# Side-chain requirements of a minibinder against an actinomycete PIN domain protein

A surface that mixes hydrocarbon with polar groups poses a double problem: a binder must cover the nonpolar side chains while compensating the polar groups for any water it displaces. The site studied here, on a PIN domain protein from Actinomycetes, was such a surface, with aromatic and aliphatic residues set among amides, carboxylates and exposed backbone.

Target sequence: MTQLPLFDTSALLAFIYEEPGADHVEQHLSDGGMISAVNWSELGQKILHQNLGWANISQQLKAVGLIVQPVTEEDAEVAALLWEAGDGLSIADRLCLSMGQRLGVPIITADKAWAKFPGVTVIR

Starting minibinder sequence: NLFPEEFLEFLKENEDFIEEIIDYLRKNDPEGERTFRSLLKSGMEVYKKIKKAEEGSEKYERLVIEMRLAAIAIVILMRRFKEIKAELAKQ

Computed backbone of the complex, before any changes:
């Protein structure tokens, strides 16, 4: 059994909209995966703002084995340590990075700016 | 893109395998059975909405995205059960 990867919001949006890298996300997702509760909320917000059916999409993602992971106090503390002025990383980004570090799992993102972090796979 | 007739035909062509999956899940993973049935239901609901939507409209384009996701989810789950069957056959 391989470790379940942690997806950020951009990876799942690429999959949903068939953007470049969508096939790589599908390949990873086919064995299941994880997403932080904060990235899950961000995904839901973006889907709702596009008038897509969030109830159906969220159920479909969970059906294929996407597990929504709670954010912990440790994740928040590590995310605070990751903060750098002007680096463009949101709190959701830093929570995703800190959760991946805590869980010891690969992170899957569509954001090329994350390539500098250990354990991150950029899908495009 | 997934065409409406292609989705329905896919389900018909795989009817026996889908029933096999449901039977397995009912016995071994009742939550999984409810999930798989819900996927099939939501796919059919989107299929019916696409047939009523005006081709080229924003509503149609959104429904095409939802149909594709439903189909992919169903295919992923069916592939997993093929893998389960193959694993069991090795025992």
């Amino acid at each position: 059994m391989t470790q379940l990867p942690l997806f950020d919001t951009s990876a799942l949006l690429a999959f949903i909209y068939e953007e470049p890298g969508a096939d790589h996300v599908e390949q990873h997702l086919s064995d299941g995966g994880m997403i932080s509760a904060v990235n899950w909320s961000e995904l839901g917000q973006k889907i709702l703002h596009q008038n897509l059916g969030w109830a159906n999409i969220s159920q479909q993602l969970k059906a294929v084995g996407l597990i929504v992971q709670p954010v912990t106090e440790e994740d928040a503390e590590v995310a605070a340590l990751l903060w750098e002025a002007g680096d463009g990383l949101s709190i959701a980004d830093r929570l995703c990075l800190s959760m991946g570090q805590r869980l010891g799992v690969p992170i899957i993102t569509a954001d090329k700016a994350w390539a500098k972090f250990p354990g991150v796979t950029v899908i495009r | 893109n997934l065409f409406p007739e292609e989705f329905l035909e896919f389900l018909k062509e795989n009817e026996d395998f889908i029933e096999e999956i449901i039977d397995y899940l009912r016995k071994n993973d009742p939550e999984g059975e409810r999930t798989f049935r819900s996927l099939l239901k939501s796919g059919m609901e989107v299929y019916k909405k696409i047939k009523k939507a005006e081709e080229g409209s924003e509503k149609y384009e959104r429904l095409v995205i939802e149909m594709r996701l439903a189909a992919i989810a169903i295919v992923i789950l069916m592939r997993r059960f093929k893998e389960i069957k193959a694993e069991l056959a090795k025992q």

The 91-residue binder met this largely helical site with its second and third helices. All structures and effects on binding were computed rather than measured. A script chose the mutations, and each candidate was built on and compared with the best design up to that point, called the working design.

(1) The first candidate combined I21M in helix 1 with E61K and R79K in helix 3. None of the original residues was in sustained contact with the target. Under I21M/E61K/R79K, the predicted affinity moved upward, and all three mutations entered the working design. The new side chains formed no lasting contacts either, so the contacts did not explain the gain.

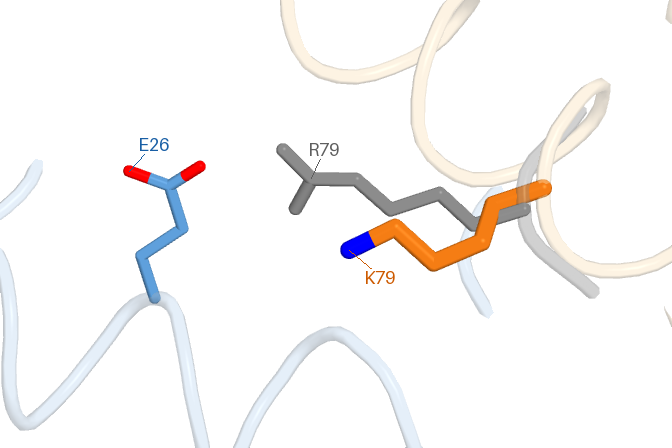
Binder mutation R79K beside target E26, with the old side chain in gray, the new one in orange and the target residue in blue. Dashes in these pictures mark polar contacts in a single prediction; the description keeps to bonds found in a majority of the models.

(2) V46L/V75M altered a helix 2 valine that grazed target N56 and a helix 3 valine with no regular partner on the target. The computed binding outlook was positive, and both mutations were carried forward. L46 brushed target N56 and Q60, while M75 remained unengaged. Elsewhere, binder E66 gained a hydrogen bond to N56 and, through its own backbone, to Q60, and binder A70 settled against Q60. The longer side chains may have adjusted how the helices were seated, although their contributions could not be separated.

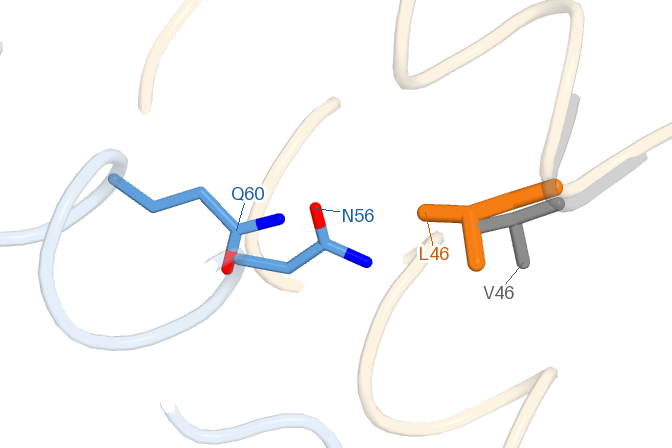
Binder mutation V46L with target N56 and Q60.

(3) R62Y/R68H/I76Y placed aromatic rings along helix 3. R62 had rested on target N51 and L52 and hydrogen-bonded to the N51 backbone. R68 had formed a salt bridge with target E18 and a hydrogen bond to the I16 backbone, and I76 had lain against target S30 and V64. On assessment, the combination was predicted to hurt binding severely. No reliable bound arrangement emerged, so the loss of the arginine interactions and a poor fit of the rings remained only possible causes.

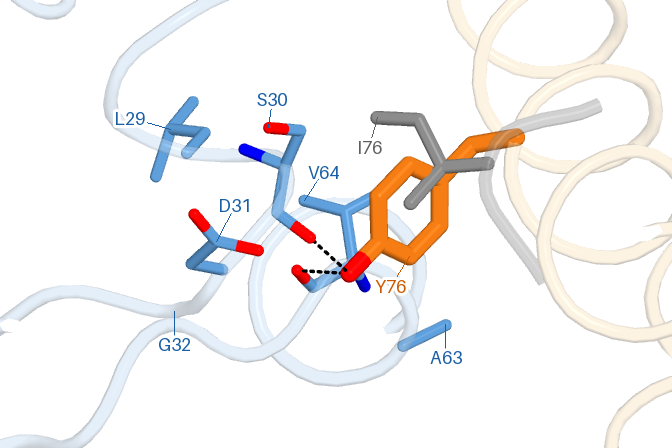
Binder mutation I76Y with target L29 to G32, A63 and V64.

(4) A70Y/I76L enlarged the helix 3 alanine facing target Q60 and shifted the branch point of the isoleucine facing target S30 and V64. The prediction attached to this pair was that it greatly hurt binding. Y70 hydrogen-bonded to target N56 and Q59, but binder L39 lost Q60, L76 kept only V64, and binder E83 approached the similarly charged target D31. The tyrosine may have gained its bonds at the expense of the surrounding fit, though the leucine could also have contributed.

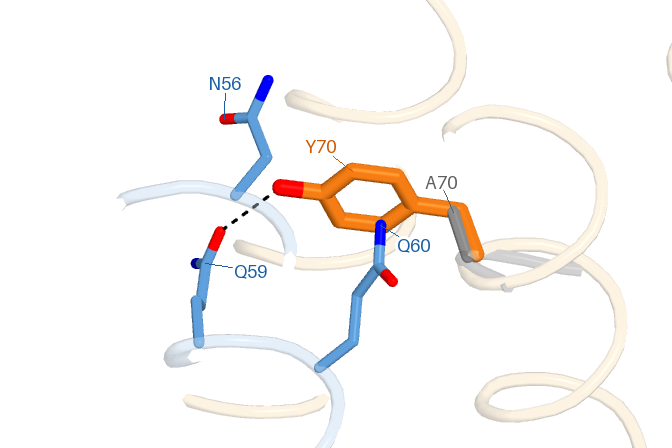
Binder mutation A70Y with target N56, Q59 and Q60.

(5) I65R/A70D/L77H made three nonpolar positions in helix 3 polar or charged. On the target, I65 had covered Y17 and L52, A70 had met Q60, and L77 had just reached A63. In the model, these mutations seemed to diminish affinity sharply, and the binder could not be placed with confidence. A plausible cause was the cost of stripping water from charged groups where hydrocarbon had sat.

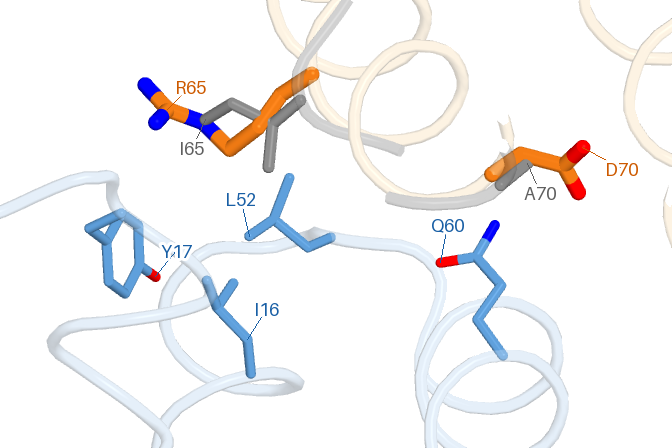
Binder mutations I65R and A70D with target I16, Y17, L52 and Q60.

(6) A70Y/I76F/R80Q combined aromatic replacements opposite target Q60, S30 and V64 with a shorter, neutral residue at position 80. There, the arginine had leaned on V64 and hydrogen-bonded to the backbone of S30 and V64. The computed verdict was that binding worsened greatly. No trustworthy complex was available to inspect, but glutamine may have fallen short of the target backbone, and the rings may have crowded the interface.

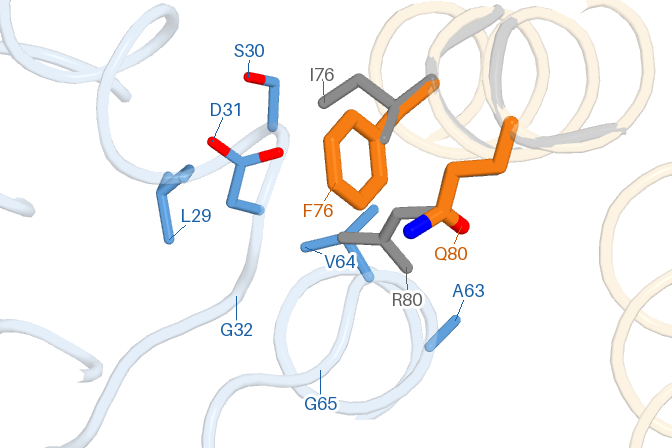
Binder mutations R80Q and I76F, superimposed on the earlier design's pose, with target L29 to G32 and A63 to G65.

(7) L46F/A70K changed the leucine that skimmed target N56 and Q60, together with the alanine lying on Q60. Under these mutations, the expected affinity moved downward. K70 still lay against Q60, and F46 brushed only N56. In helix 2, binder S38 lost its hydrogen bond to target Q59, and binder L39 parted from Q60 and A63, suggesting that the added bulk displaced this helix.

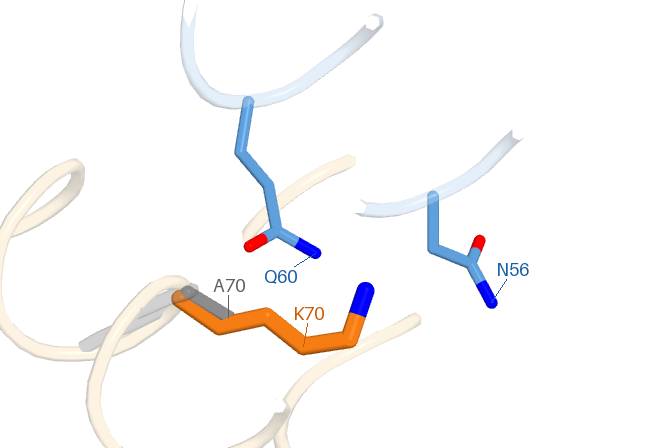
Binder mutation A70K with target N56 and Q60.

(8) E66M/A70I/R80K removed a helix 3 glutamate that hydrogen-bonded to target N56 and the G53 backbone, touched I57, and bonded to Q60 through its own main chain. It also replaced the alanine against Q60 and the arginine holding the backbone of target S30 and V64. The modelled binding outlook was strongly negative, and the binder's position was left uncertain. Methionine cannot reproduce a carboxylate's hydrogen bonds, and lysine bridges separate carbonyls less readily than arginine. Either change, or the bulk of isoleucine, could have mattered.

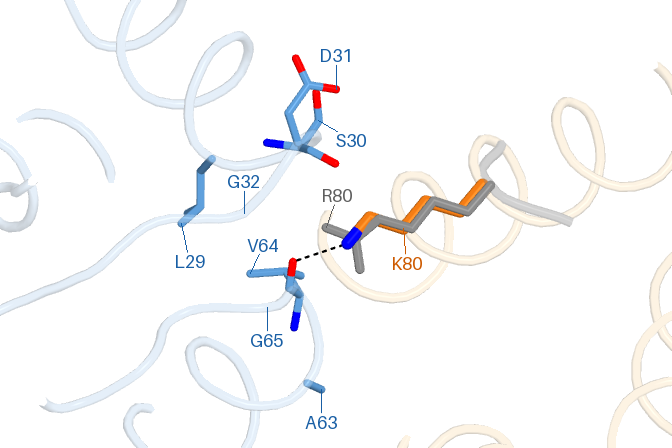
Binder mutation R80K with target L29 to G32 and A63 to G65.

(9) L46Q/R68K/A70L altered the leucine and alanine bordering target Q60, along with the arginine engaging target E18 and the I16 backbone. As modelled, the set seemed to hurt binding. K68 preserved the salt bridge without the arginine's packing or backbone bond, Q46 had no lasting contact, and L70 stayed on Q60. Binder L39 lost target Q60 and A63, and binder E66 lost its bond to N56. Keeping the charge at position 68 apparently did not make up for the altered fit.

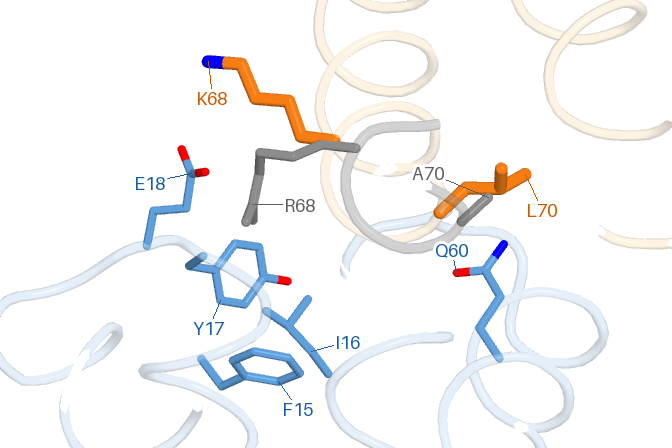
Binder mutations R68K and A70L with target F15 to E18 and Q60.

(10) L39Q/I72D introduced polar groups where L39 in helix 2 had met target Q60 and A63, and I72 in helix 3 had met target F15 and E26. The accompanying prediction was that the pair hurt binding. Q39 retained the leucine's partners, whereas D72 kept F15, lost E26 and lay near target E18. Repulsion between carboxylates and poorer coverage of the phenyl ring were likely reasons, although the aspartate was not tested alone.

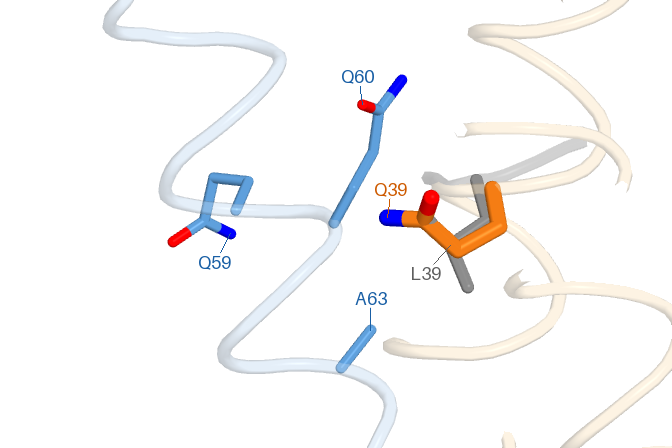
Binder mutation L39Q with target Q59, Q60 and A63.

(11) I65K/A73E put charges into helix 3, where I65 had contacted target Y17 and L52, and A73 had lightly touched target Q60 and V64. The pair was predicted to diminish affinity substantially and yielded no dependable binding geometry. As with the earlier arginine, a cation at position 65 may have been ill suited to its largely nonpolar neighbours, and the glutamate may have lacked room or access to water.

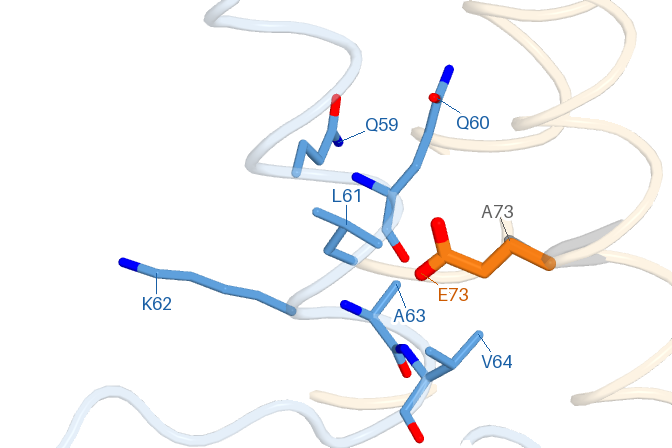
Binder mutation A73E, superimposed on the earlier design's pose, with target Q59 to V64.

(12) R68Y/A70S exchanged the arginine bonded to target E18 and the I16 backbone, and added a hydroxyl to the alanine against target Q60. The verdict on predicted binding was that it worsened. Y68 rested on E18 without a salt bridge, S70 only grazed Q60, binder I76 left target S30, and binder E83 neared target D31. Since the lysine candidate had also declined, arginine's combination of charge, reach and hydrogen bonding may have mattered more than charge alone.

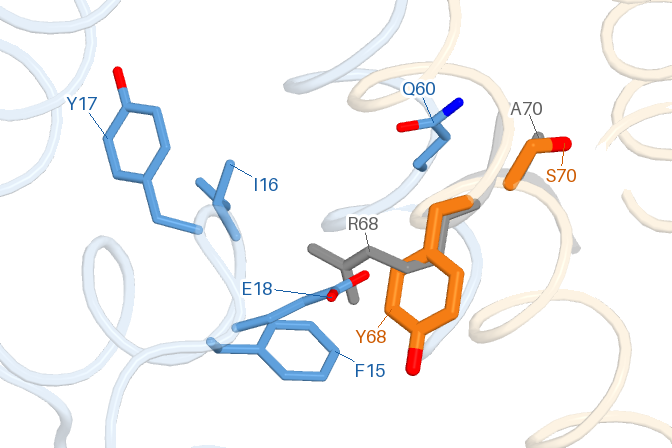
Binder mutations R68Y and A70S with target F15 to E18 and Q60.

(13) R62E/L69Q reversed the charge beside target N51 and L52 and substituted an amide for the helix 3 leucine nestled among target F15, I16 and I57. With this pair, the computed affinity moved downward. E62 kept its neighbours but lost the bond to the N51 backbone, and Q69 lost F15. Binder R68, I72 and I76 also shed contacts. The glutamate presumably could not donate a hydrogen bond to the backbone carbonyl, and glutamine was probably a poorer match for the hydrophobic patch.

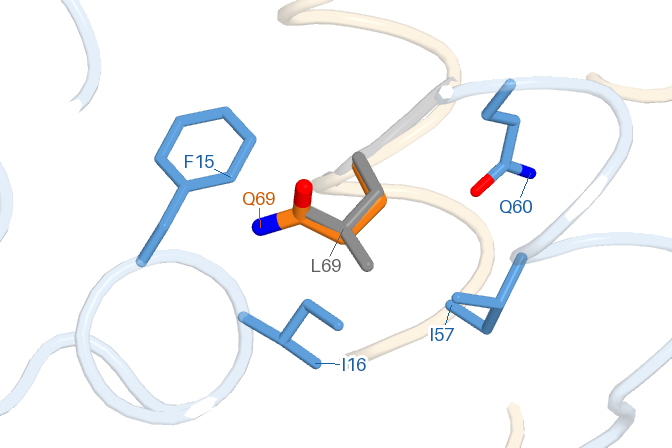
Binder mutation L69Q with target F15, I16, I57 and Q60.

(14) S38E/S42K/L46I was confined to helix 2, where S38 had hydrogen-bonded to target Q59, S42 had grazed N56, and L46 had skimmed N56 and Q60. The predicted outlook for binding was negative. The new residues made only glancing contacts, and the interactions of binder E66 and A70 acquired in the second candidate disappeared. That reversal was consistent with leucine at position 46 supporting them indirectly, though neither candidate isolated it.

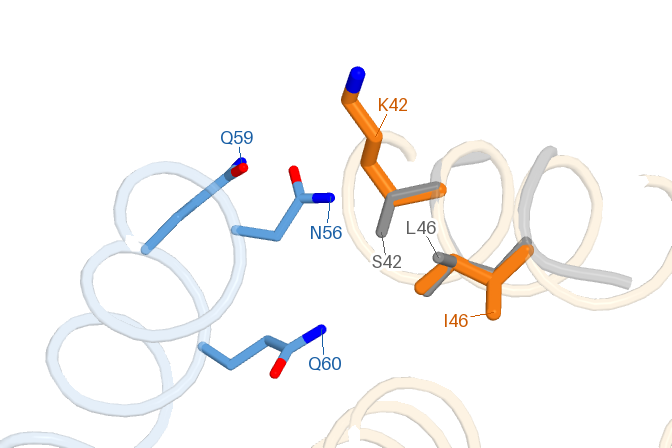
Binder mutations L46I and S42K with target N56, Q59 and Q60.

(15) S38Y/E66W installed aromatic residues in place of the serine bonded to target Q59 and the glutamate bonded to target G53, N56 and Q60. On evaluation, the pair was expected to hurt binding markedly. Y38 still bonded to Q59, and W66 spread over target L52, G53 and N56, bonding to the L52 backbone. However, binder L39 lost its packing and binder R62 its bond to target N51. The large rings seemed to make local contacts while dislodging their neighbours.

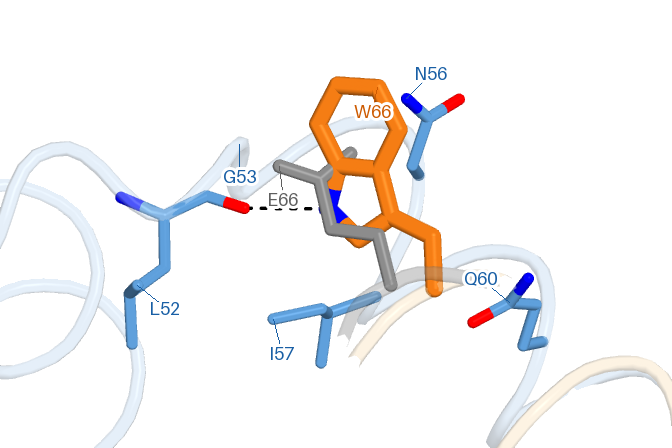
Binder mutation E66W with target L52, G53, N56, I57 and Q60.

(16) N1S/F3Q altered the binder's N-terminal loop, where neither residue had consistently touched the target. The prediction for this pair was that it helped binding, and both mutations were retained. S1 lightly brushed target E18, Q3 had no stable partner, and binder R68 lost its bond to the backbone of target I16. These changes did not account for the improvement, but they suggested that this backbone bond was dispensable.

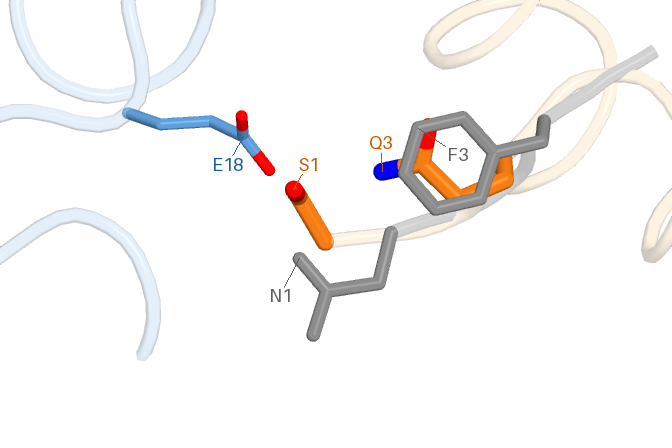
Binder mutations N1S and F3Q with target E18.

The best design overall was that of candidate 16, which carried N1S/F3Q/I21M/V46L/E61K/V75M/R79K. Its predicted binding was far better than that of the starting design, and its interface was modelled with confidence.

Final minibinder sequence: SLQPEEFLEFLKENEDFIEEMIDYLRKNDPEGERTFRSLLKSGMELYKKIKKAEEGSEKYKRLVIEMRLAAIAIMILMKRFKEIKAELAKQ

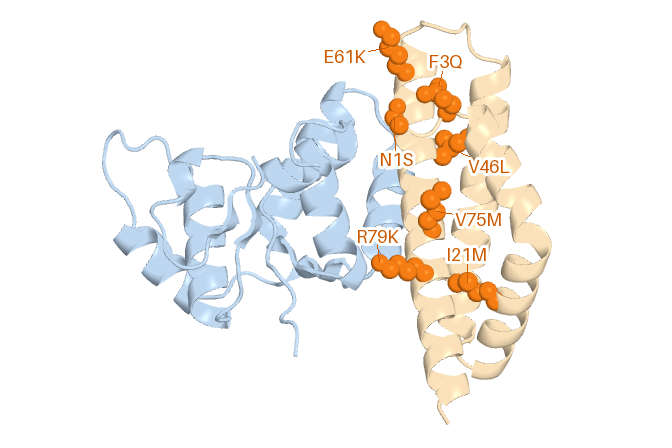
The final complex, with the target in pale blue, the binder in pale orange and the side chains that differ from the start as orange spheres.

Because mutations always came in groups, the preferences at single positions remained inferences. The predictions favored an aliphatic stripe on binder helix 3, with I65 against target Y17 and L52, L69 against F15, I16 and I57, I72 against F15 and E26, and I76 against S30 and V64. Around it they favored charged side chains with specific partners: arginines at 62 and 80 to reach the target backbone, arginine at 68 to pair with target E18, and glutamate at 66 to bond with target G53 and N56. The target helix bearing Q59, Q60 and A63 was best matched by a small alanine at binder position 70 and by T35, S38 and L39 of helix 2, with leucine at 46 nearby.

The predictions disfavored candidates that put charges or amides into the aliphatic stripe, replaced the interface arginines, added aromatic bulk to the contact face, or carried anything larger than alanine at position 70. They favored leaving the main contact residues intact and varying positions at the edge of the interface or away from it.